# A nanobody against a MIP18 family-like protein

The target is a MIP18 family-like domain-containing protein. The site in question combines a proline-bearing loop, the helical face beside it, and a patch near the end of the chain.

Target sequence: MAFPTSEEILEKLKAIYDPEIPVNIVDLGLIYGVETDEENKKVIVTMTLTAPGCPLAQMIVQMVKETVSQMEGVEDVEVKVTFDPPWNINMISEEGKKILRMYGYDI

Starting nanobody (VHH): QLQLVESGGGLVQAGGSLRLSCTASGSVYSMGWFRQGPGKEREFVAYILLLIDIIYYADSVKGRFTISRDNAKNTLYLQMNSLKSEDTAVYYCAASVGFLSSSAVWGKGTRVTVSS

Computed backbone of the complex, before any changes:
């Protein structure tokens, strides 16, 4: 019965990790927005990728669609990929930067 | 230069099993499997992030396919059980070699044909 909020959807998306960067896609700054339409039981996720033309991009998009589609009450999921603005390393959250420093990255 | 060599493809009856292997010639950050069926776009099958030991499966294969690794042989396996005709495809191994890598390395592929 319960349709998820945008906040609940974002929290669920933290289970998805970038295949090249050991940080979840939310803390990596890849999710630009989540819109819900409870009347139509639809979720729209607007996101980016760390580089245009990433050959693993389709995997990330597919994982987002599947993850949100499994949430109770959701019947339709649209994922919009944009590079405007382009992603940059400063979009990584403080938690994401802390994780990368633990793995030895100079950020 | 990193090379990926797949093996284990073949002809198998529906409901059967097959194990694919992919051996990497060097260190990789992540590895996994994609497939391309006749007249279809290449799609994700299964992938592992080796540094943090996280495994993903496409919904179409969850519960039927299992990724595993033999670190001593630098080899990734895909155990494919309960095969269906829609699993017929060329299966490609792919790998990433580092942080913010601009490209994936791809194997040449191994053909899997599932007969009815």
């Amino acid at each position: 019965m319960a349709f998820p909020t945008s906040e609940e959807i974002l929290e669920k998306l933290k289970a998805i990790y970038d295949p090249e960067i050991p940080v979840n896609i939310v803390d990596l700054g890849l999710i630009y927005g989540v819109e819900t339409d409870e009347e139509n039981k639809k979720v729209i996720v607007t996101m980016t990728l760390t580089a245009p033309g990433c050959p693993l991009a389709q995997m990330i998009v597919q994982m987002v669609k599947e993850t949100v589609s499994q949430m109770e009450g959701v019947e339709d999921v649209e994922v919009k990929v944009t590079f405007d603005p382009p992603w940059n390393i400063n979009m990584i959250s403080e938690e994401g930067k802390k994780i990368l420093r633990m793995y030895g990255y100079d950020i | 230069q990193l090379q990926l060599v797949e093996s284990g493809g073949g002809l198998v009856q529906a409901g059967g099993s097959l194990r694919l292997s992919c051996t990497a010639s060097g260190s990789v950050y992540s590895m996994g499997w994609f497939r391309q069926g006749p007249g279809k776009e290449r799609e994700f099958v299964a992938y592992i992030l080796l540094l943090i030991d996280i495994i993903y499966y496409a919904d179409s294969v969850k519960g039927r396919f299992t990724i595993s690794r033999d670190n001593a042989k630098n080899t990734l396996y895909l155990q494919m059980n309960s095969l269906k005709s829609e699993d017929t495809a060329v299966y490609y191994c792919a790998a990433s070699v580092g942080f913010l890598s601009s490209s994936a390395v791809w194997g040449k592929g191994t053909r899997v044909t599932v007969s009815s």

Every structure and every change in binding described here is computed, not measured. Numbering runs sequentially along each chain, without an antibody scheme.

In the starting model, nanobody Tyr29, Ser30, Leu49 and their neighbours meet the target loop from Ile16 to Pro22, while nanobody Phe34, Phe44 and Tyr47 cover the helix carrying target Leu56, Met59 and Met63. Each candidate mutates the nanobody and is compared with the baseline, the best design so far.

## The helix tip and the neighbouring loop

Does the Ser96→Ala/Ser103→Glu/Ala104→Glu candidate hold the target more tightly?

Result: Seemingly yes; predicted binding improves, and this becomes the baseline. Ala96 rests against target Glu20, which serine only grazed. Glu104 keeps alanine's contact with target Pro55, adds Leu56 and hydrogen-bonds to that residue's backbone, while position 103 stays peripheral. A carboxylate plausibly suits the exposed backbone NH groups at the start of a helix, though no single mutation can take the credit.

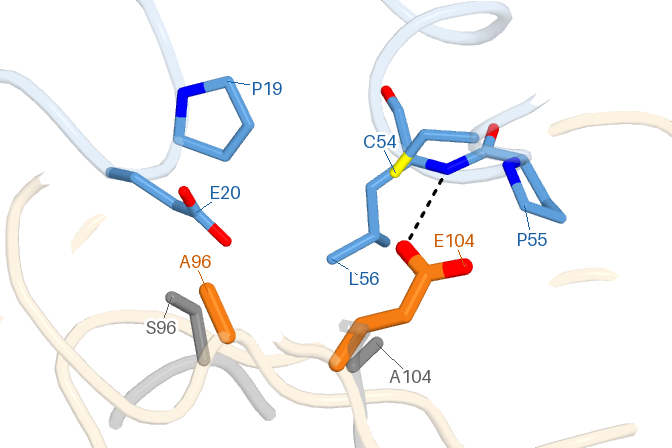
Ala104→Glu and Ser96→Ala, with old side chains gray, new ones orange, and target residues, including Glu20, Pro55 and Leu56, blue. Throughout, dashed lines are the polar contacts of just the one model drawn; the text counts only contacts that most of the models share.

Does Leu49→Asn/Phe99→Ile hurt binding?

Result: Yes, predicted binding suffers badly. In the baseline, Leu49 lies against target Tyr17 and Pro19, and Phe99 against target Ile21, Leu100 and Tyr105. Two hydrophobic contact points change together, and without a reliable model of the complex, this candidate alone cannot say which matters.

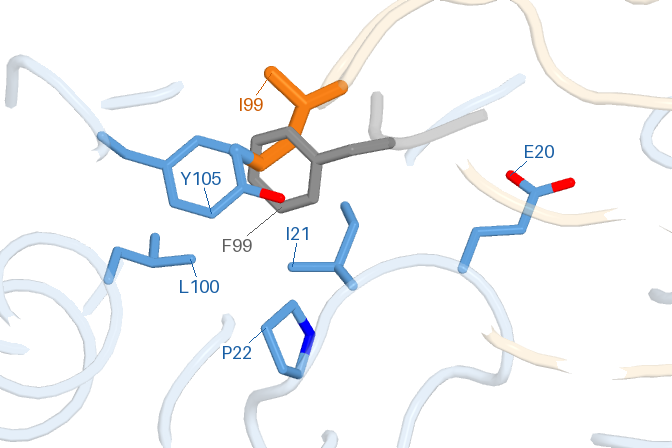
Phe99→Ile beside target Ile21, Leu100 and Tyr105.

If you tried Leu51→Pro/Tyr56→Phe/Phe99→Val, what would you anticipate?

Result: A steep predicted decline, with no dependable bound structure. Phenylalanine lacks the hydroxyl through which Tyr56 bonds to the backbone of target Ala15 and Tyr17. Proline may distort the loop where Leu51 meets target Pro22 and Tyr103, and valine has less reach than Phe99. Any of these could contribute.

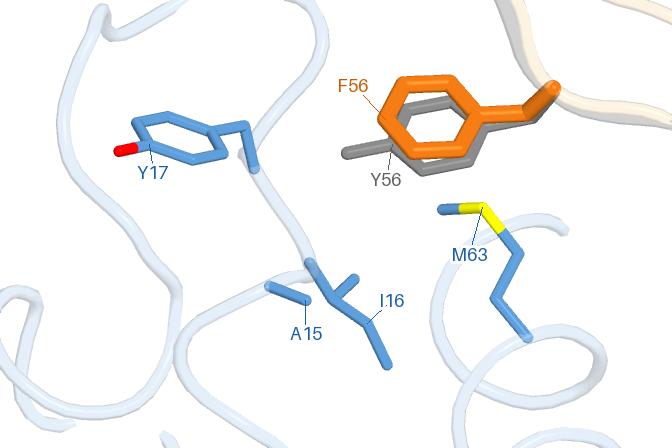
Tyr56→Phe, overlaid on the baseline's pose, with target Ala15, Ile16, Tyr17 and Met63.

## Around target Ile21 and Tyr105

Would Ser101→Pro make the nanobody better?

Result: Probably not; predicted binding looks unchanged, and serine stays. Neither residue keeps a steady contact with the target. Nearby, nanobody Leu100 trades target Ile21 for Ile89, and nanobody Ser102 gains a hydrogen bond to target Glu20, so the loop seems to adjust without net benefit.

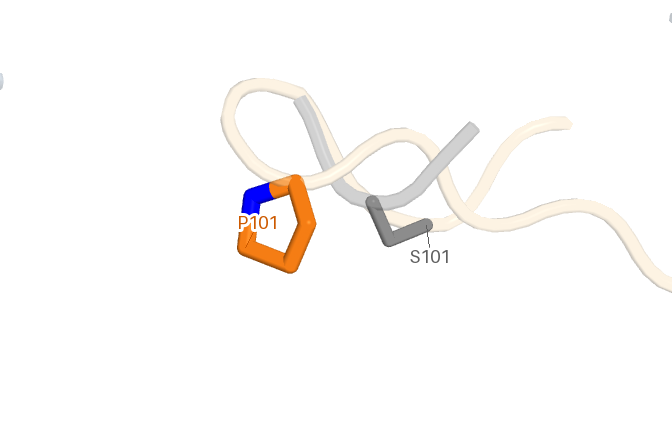
Ser101→Pro, with no target residue close enough to be drawn.

Does Phe99→Ile on its own tighten the nanobody's hold?

Result: Seemingly not; the modelled grip stays similar, and the baseline stands. Isoleucine leaves target Ile21 and Leu100 for Pro22 and Tyr103, keeps Tyr105, and hydrogen-bonds to it through its own backbone. Since this trade comes out even, the earlier Leu49→Asn/Phe99→Ile decline probably stems from Asn49, alone or in combination.

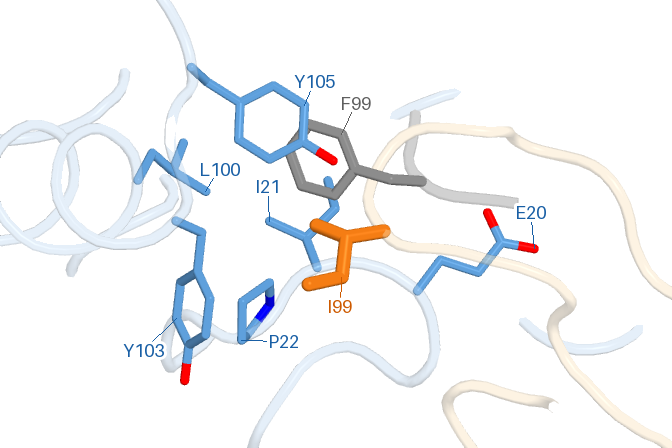
Phe99→Ile among target Ile21, Pro22, Leu100, Tyr103 and Tyr105.

## Around target Pro19 and Leu56

Does Leu49→His/Glu104→Ile hurt binding?

Result: Yes, severely in the prediction, which offers no trustworthy bound arrangement. Histidine brings a polar ring to leucine's place against target Tyr17 and Pro19. Isoleucine cannot supply the side-chain hydrogen bond that Glu104 makes to target Leu56. The two effects cannot be separated here.

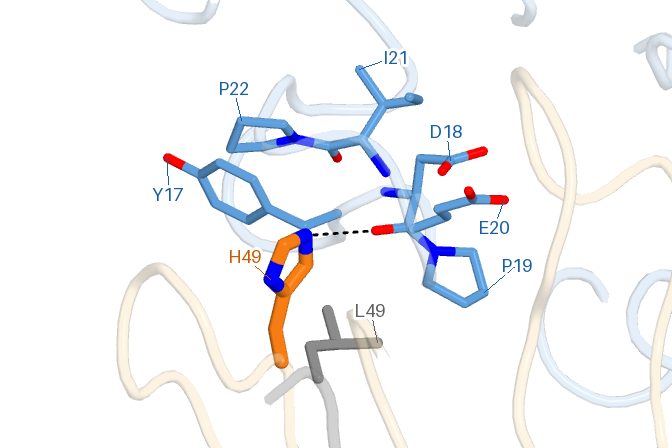
Leu49→His beside the target loop from Tyr17 to Pro22.

What would you expect from Tyr47→Met/Ile52→Val?

Result: A predicted improvement, and both mutations join the baseline. Met47 keeps tyrosine's contacts with target Leu56 and Met59 but releases Pro19, while Val52 keeps target Tyr17 and adds Pro22. Elsewhere, nanobody Tyr29 gains a hydrogen bond to target Tyr105, and the backbone of nanobody Leu51 gains one to target Tyr103. Slimmer hydrophobic side chains may let the surfaces settle together, though neither mutation is tested alone.

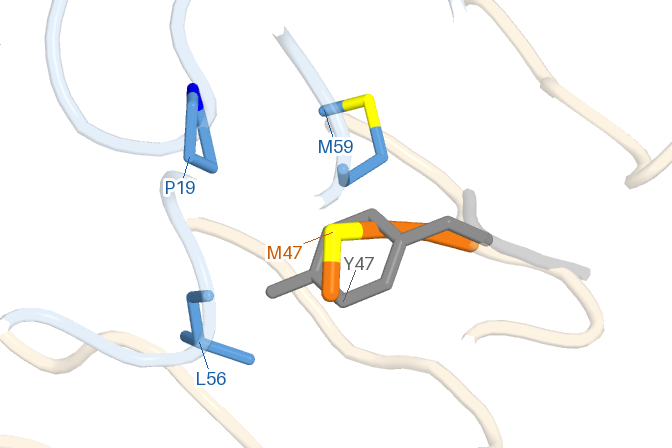
Tyr47→Met with target Pro19, Leu56 and Met59.

Would Leu49→Gln/Ile54→Val make a better binder?

Result: Probably not; it looks worse in the prediction. Gln49 hydrogen-bonds to the backbone of target Asp18 and Ile21 but loses leucine's contact with Tyr17, which Val54 still touches as isoleucine did. Nanobody Tyr29 and Tyr56 also lose their bonds to target Tyr105 and Ala15, respectively. New hydrogen bonds may not repay those losses and the cost of stripping water from an amide.

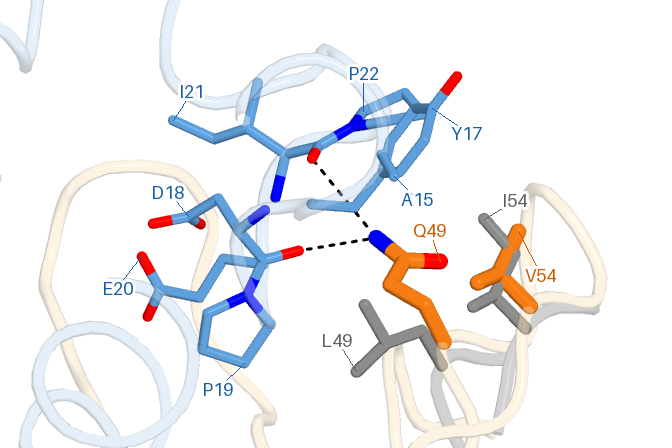
Leu49→Gln and Ile54→Val near target Tyr17, Asp18, Pro19 and Ile21.

## Around target Glu20

Does the Tyr29→Val candidate hold on more tightly?

Result: Seemingly yes; computed binding improves, and Val29 is carried forward. Tyrosine lay against target Glu20 and bonded to Tyr105, whereas valine only brushes Pro19 and Glu20. The gain belongs to this single mutation, but the contacts do not explain it.

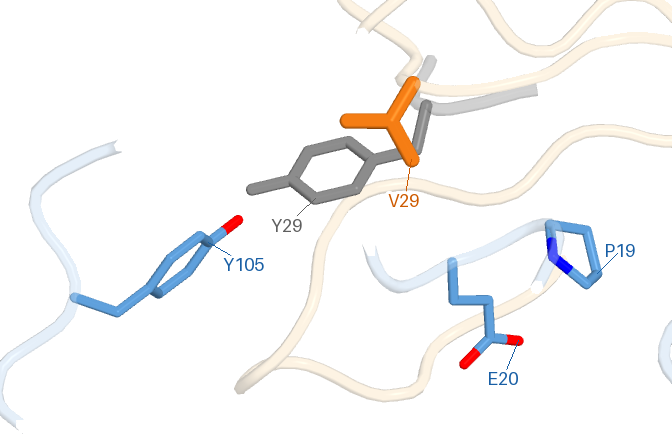
Tyr29→Val near target Pro19, Glu20 and Tyr105.

Does Phe99→Leu/Glu104→Gly harm binding?

Result: Yes, the predicted harm is large. Leu99 gives up phenylalanine's contacts with target Ile21 and Tyr105 and merely skims Glu20. Gly104, with no side chain, loses both the packing against target Pro55 and Leu56 and the hydrogen bond. The nanobody appears to loosen at two separate places.

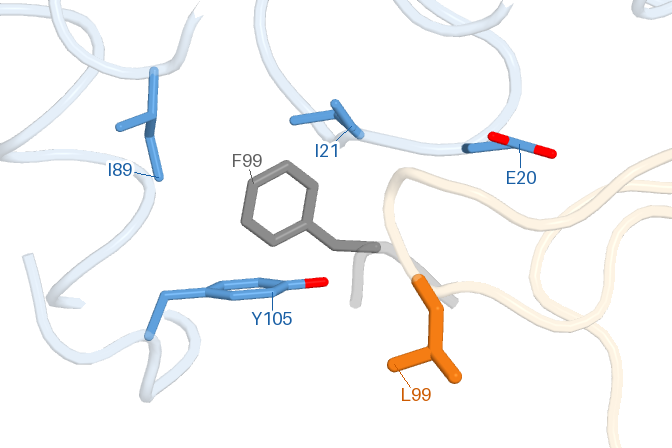
Phe99→Leu with target Glu20, Ile21, Ile89 and Tyr105.

If you tried Leu49→His/Phe99→Ile, what outcome would you anticipate?

Result: Essentially no predicted change, so the baseline stays. His49 keeps target Pro19 and exchanges Tyr17 for hydrogen bonds to the backbone of Asp18 and Ile21. Ile99 again reaches target Pro22, Tyr103 and Tyr105, while nanobody Leu51 loses target Tyr103. Histidine can therefore be tolerated at 49, which casts suspicion on Ile104 in the earlier Leu49→His/Glu104→Ile candidate, although the baselines differ.

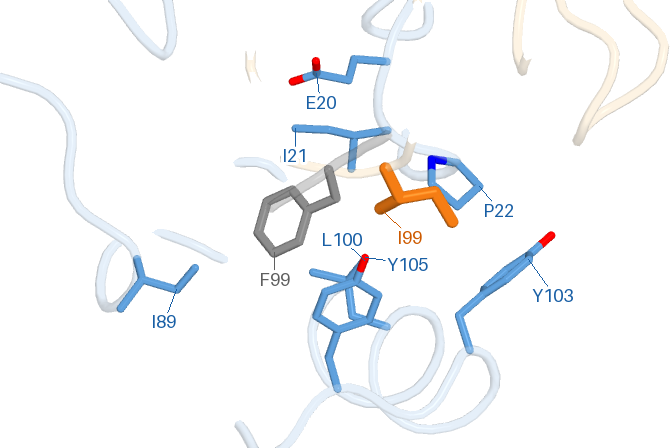
Phe99→Ile near target Ile21, Pro22, Tyr103 and Tyr105.

## Between the target's loop and helix

Would Ser30→Tyr/Tyr56→Ile/Ala96→His improve the nanobody?

Result: Probably not; the prediction is far worse and settles on no reliable complex. Ser30 bonds to the backbone of target Pro19 and Ala96 sits against target Glu20, so rings at these positions may crowd the loop. Isoleucine also cannot reproduce the bonds from Tyr56 to target Ala15 and Tyr17.

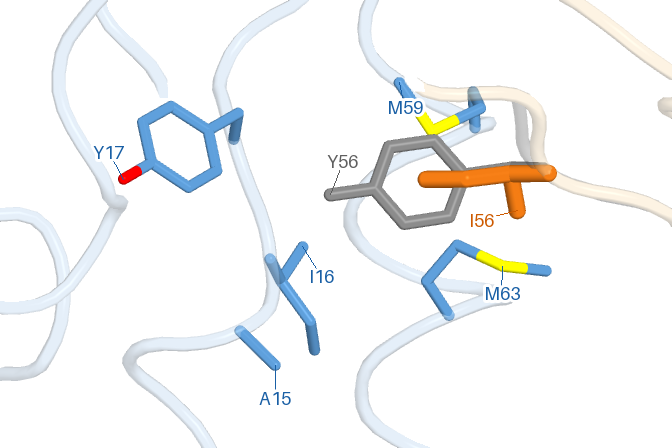
Tyr56→Ile, overlaid on the baseline's pose, with target Ala15, Tyr17, Met59 and Met63.

Does the Leu49→Phe/Ala94→Arg/Ser102→Arg candidate grip more firmly?

Result: Seemingly not; its predicted grip loosens greatly, and its placement is uncertain. Ala94 and Ser102 only graze target Leu56 and Glu20, respectively. Arginine could in principle pair with that glutamate, but two long, charged side chains, plus a ring replacing leucine against target Tyr17 and Pro19, may be too much to accommodate.

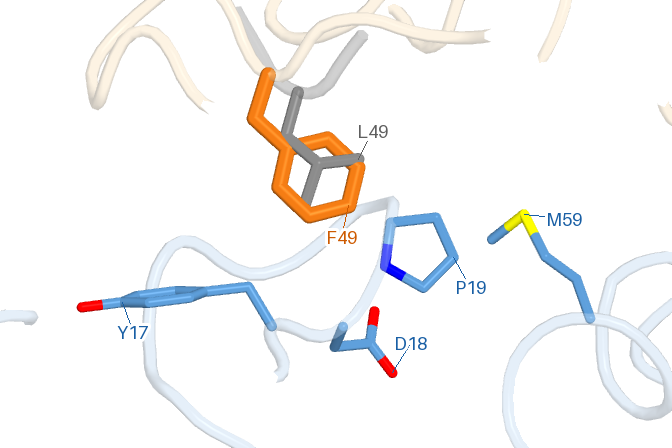
Leu49→Phe beside target Tyr17, Asp18, Pro19 and Met59.

Does Met47→Val/Leu49→Tyr hurt binding?

Result: Yes, modelled binding falls sharply. The shorter Val47 keeps target Met59 but loses Leu56. Tyr49 leaves target Tyr17, spreads along Asp18 through Pro22, and bonds to the backbone of Glu20 and Ile21. That broader contact may fail to make up for the hydrophobic fit surrendered at both positions.

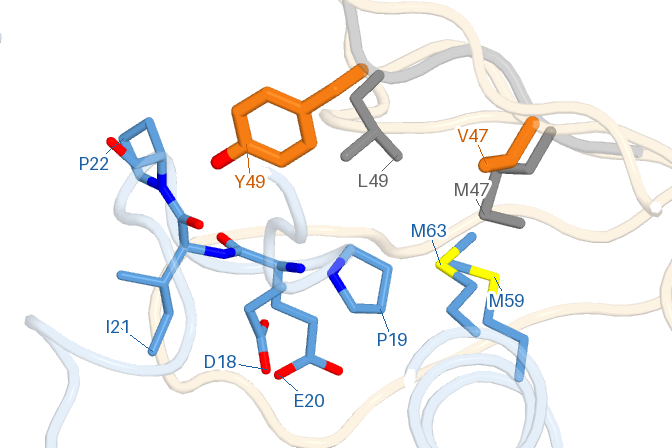
Leu49→Tyr and Met47→Val with target Asp18 through Pro22, Met59 and Met63.

What would you anticipate from Leu49→Val/Phe99→Leu/Glu104→Ile?

Result: A large predicted decline. Val49 retains target Pro19 but not Tyr17, and Ile104 still covers target Pro55 and Leu56 but makes no hydrogen bond. Leu99 preserves phenylalanine's contacts with target Ile21 and Tyr105. Nanobody Phe44 also slips off target Gln62 and Met63. These losses apparently outweigh a new salt bridge between nanobody Lys62 and target Glu66.

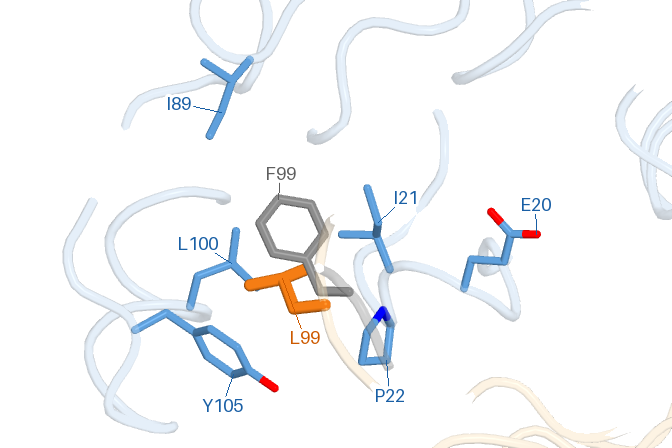
Phe99→Leu among target Ile21, Leu100 and Tyr105.

## Around target Pro22 and Tyr103

Would Phe99→Ile/Ser102→Gly make the nanobody better?

Result: Probably, yes; predicted binding improves, and the pair enters the baseline. Ile99 exchanges target Ile21 for Pro22 and Tyr103 and bonds through its backbone to Tyr105, which nanobody Leu100 now touches too. Where Ser102 hardly met target Glu20, the Gly102 backbone hydrogen-bonds to it. Phe99→Ile alone was neutral on an earlier baseline, so glycine's flexibility may help the loop exploit this arrangement, but Gly102 is not tested alone.

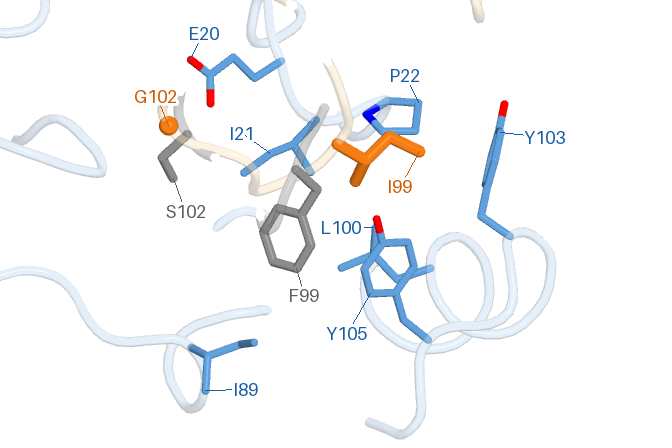
Phe99→Ile and Ser102→Gly with target Glu20, Pro22, Tyr103 and Tyr105.

Does the Leu51→Tyr/Ala96→Phe candidate hold the target more tightly?

Result: Seemingly not; the computed grip is much looser. Tyr51 keeps target Pro22 and Tyr103, extends across Pro19 to Ile21, and bonds to the backbone of Asp18 and Ile21. Phe96 reaches beyond target Glu20 to Pro19, Cys54 and Leu56. These added contacts do not explain the decline, though strain from fitting two large rings is a possibility.

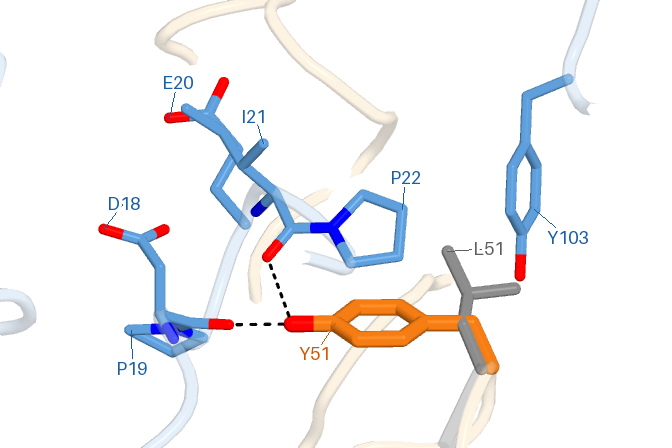
Leu51→Tyr beside target Asp18 through Pro22 and Tyr103.

Does Ile99→Leu hurt binding?

Result: Yes, predicted binding weakens, and isoleucine stays. Leucine keeps target Pro22, Tyr103 and Tyr105, retains the backbone hydrogen bond, and even adds Ile21. No lost contact accounts for the difference; perhaps isoleucine's branching near the backbone better suits this version of the loop.

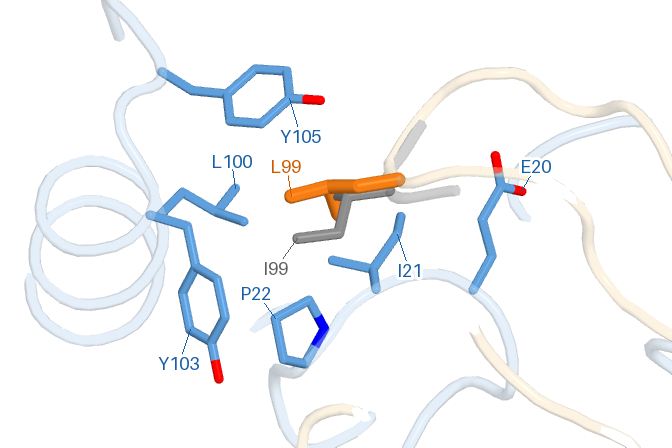
Ile99→Leu among target Ile21, Pro22, Tyr103 and Tyr105.

## The whole interface

The best design overall carries Tyr29→Val/Tyr47→Met/Ile52→Val/Ser96→Ala/Phe99→Ile/Ser102→Gly/Ser103→Glu/Ala104→Glu. Its predicted binding is far better than the starting nanobody's, and its interface is modelled with confidence.

Final sequence: QLQLVESGGGLVQAGGSLRLSCTASGSVVSMGWFRQGPGKEREFVAMILLLVDIIYYADSVKGRFTISRDNAKNTLYLQMNSLKSEDTAVYYCAAAVGILSGEEVWGKGTRVTVSS

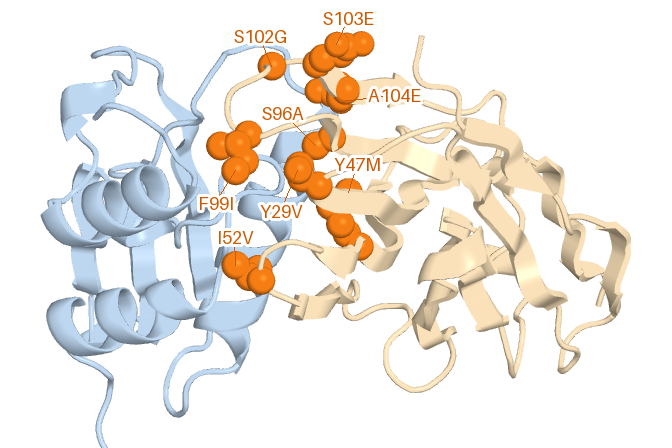
The whole final complex, with the target pale blue, the nanobody pale orange, and side chains that differ from the start as orange spheres.

So what does this target want from a binder? Along the target loop from Tyr17 to Pro22, the predictions favor moderately sized aliphatic side chains: nanobody Leu49, Leu51, Val52 and Ile54. They are joined by the hydroxyls of Ser30 and Tyr56, which bond to the target's backbone. No candidate replacing Leu49 improves, although histidine breaks even alongside Ile99. Near target Glu20, the favored nanobody residues are compact: Val29, Ala96 and Gly102.

On the target helix, the predictions favor a hydrophobic cover of nanobody Phe34, Phe44 and Met47, with Glu104 accepting a hydrogen bond from the backbone of target Leu56. At target Tyr103 and Tyr105, they favor nanobody Ile99 paired with Gly102, and prefer it to leucine in that setting.

The predictions argue against large rings at nanobody positions 30, 51 and 96, against phenylalanine or tyrosine at 49, and against removing the hydrogen-bonding groups of Tyr56 or Glu104, though each of these warnings rests on combined mutations. Extra contacts alone are a poor guide here, since several candidates gain them and still lose predicted binding strength.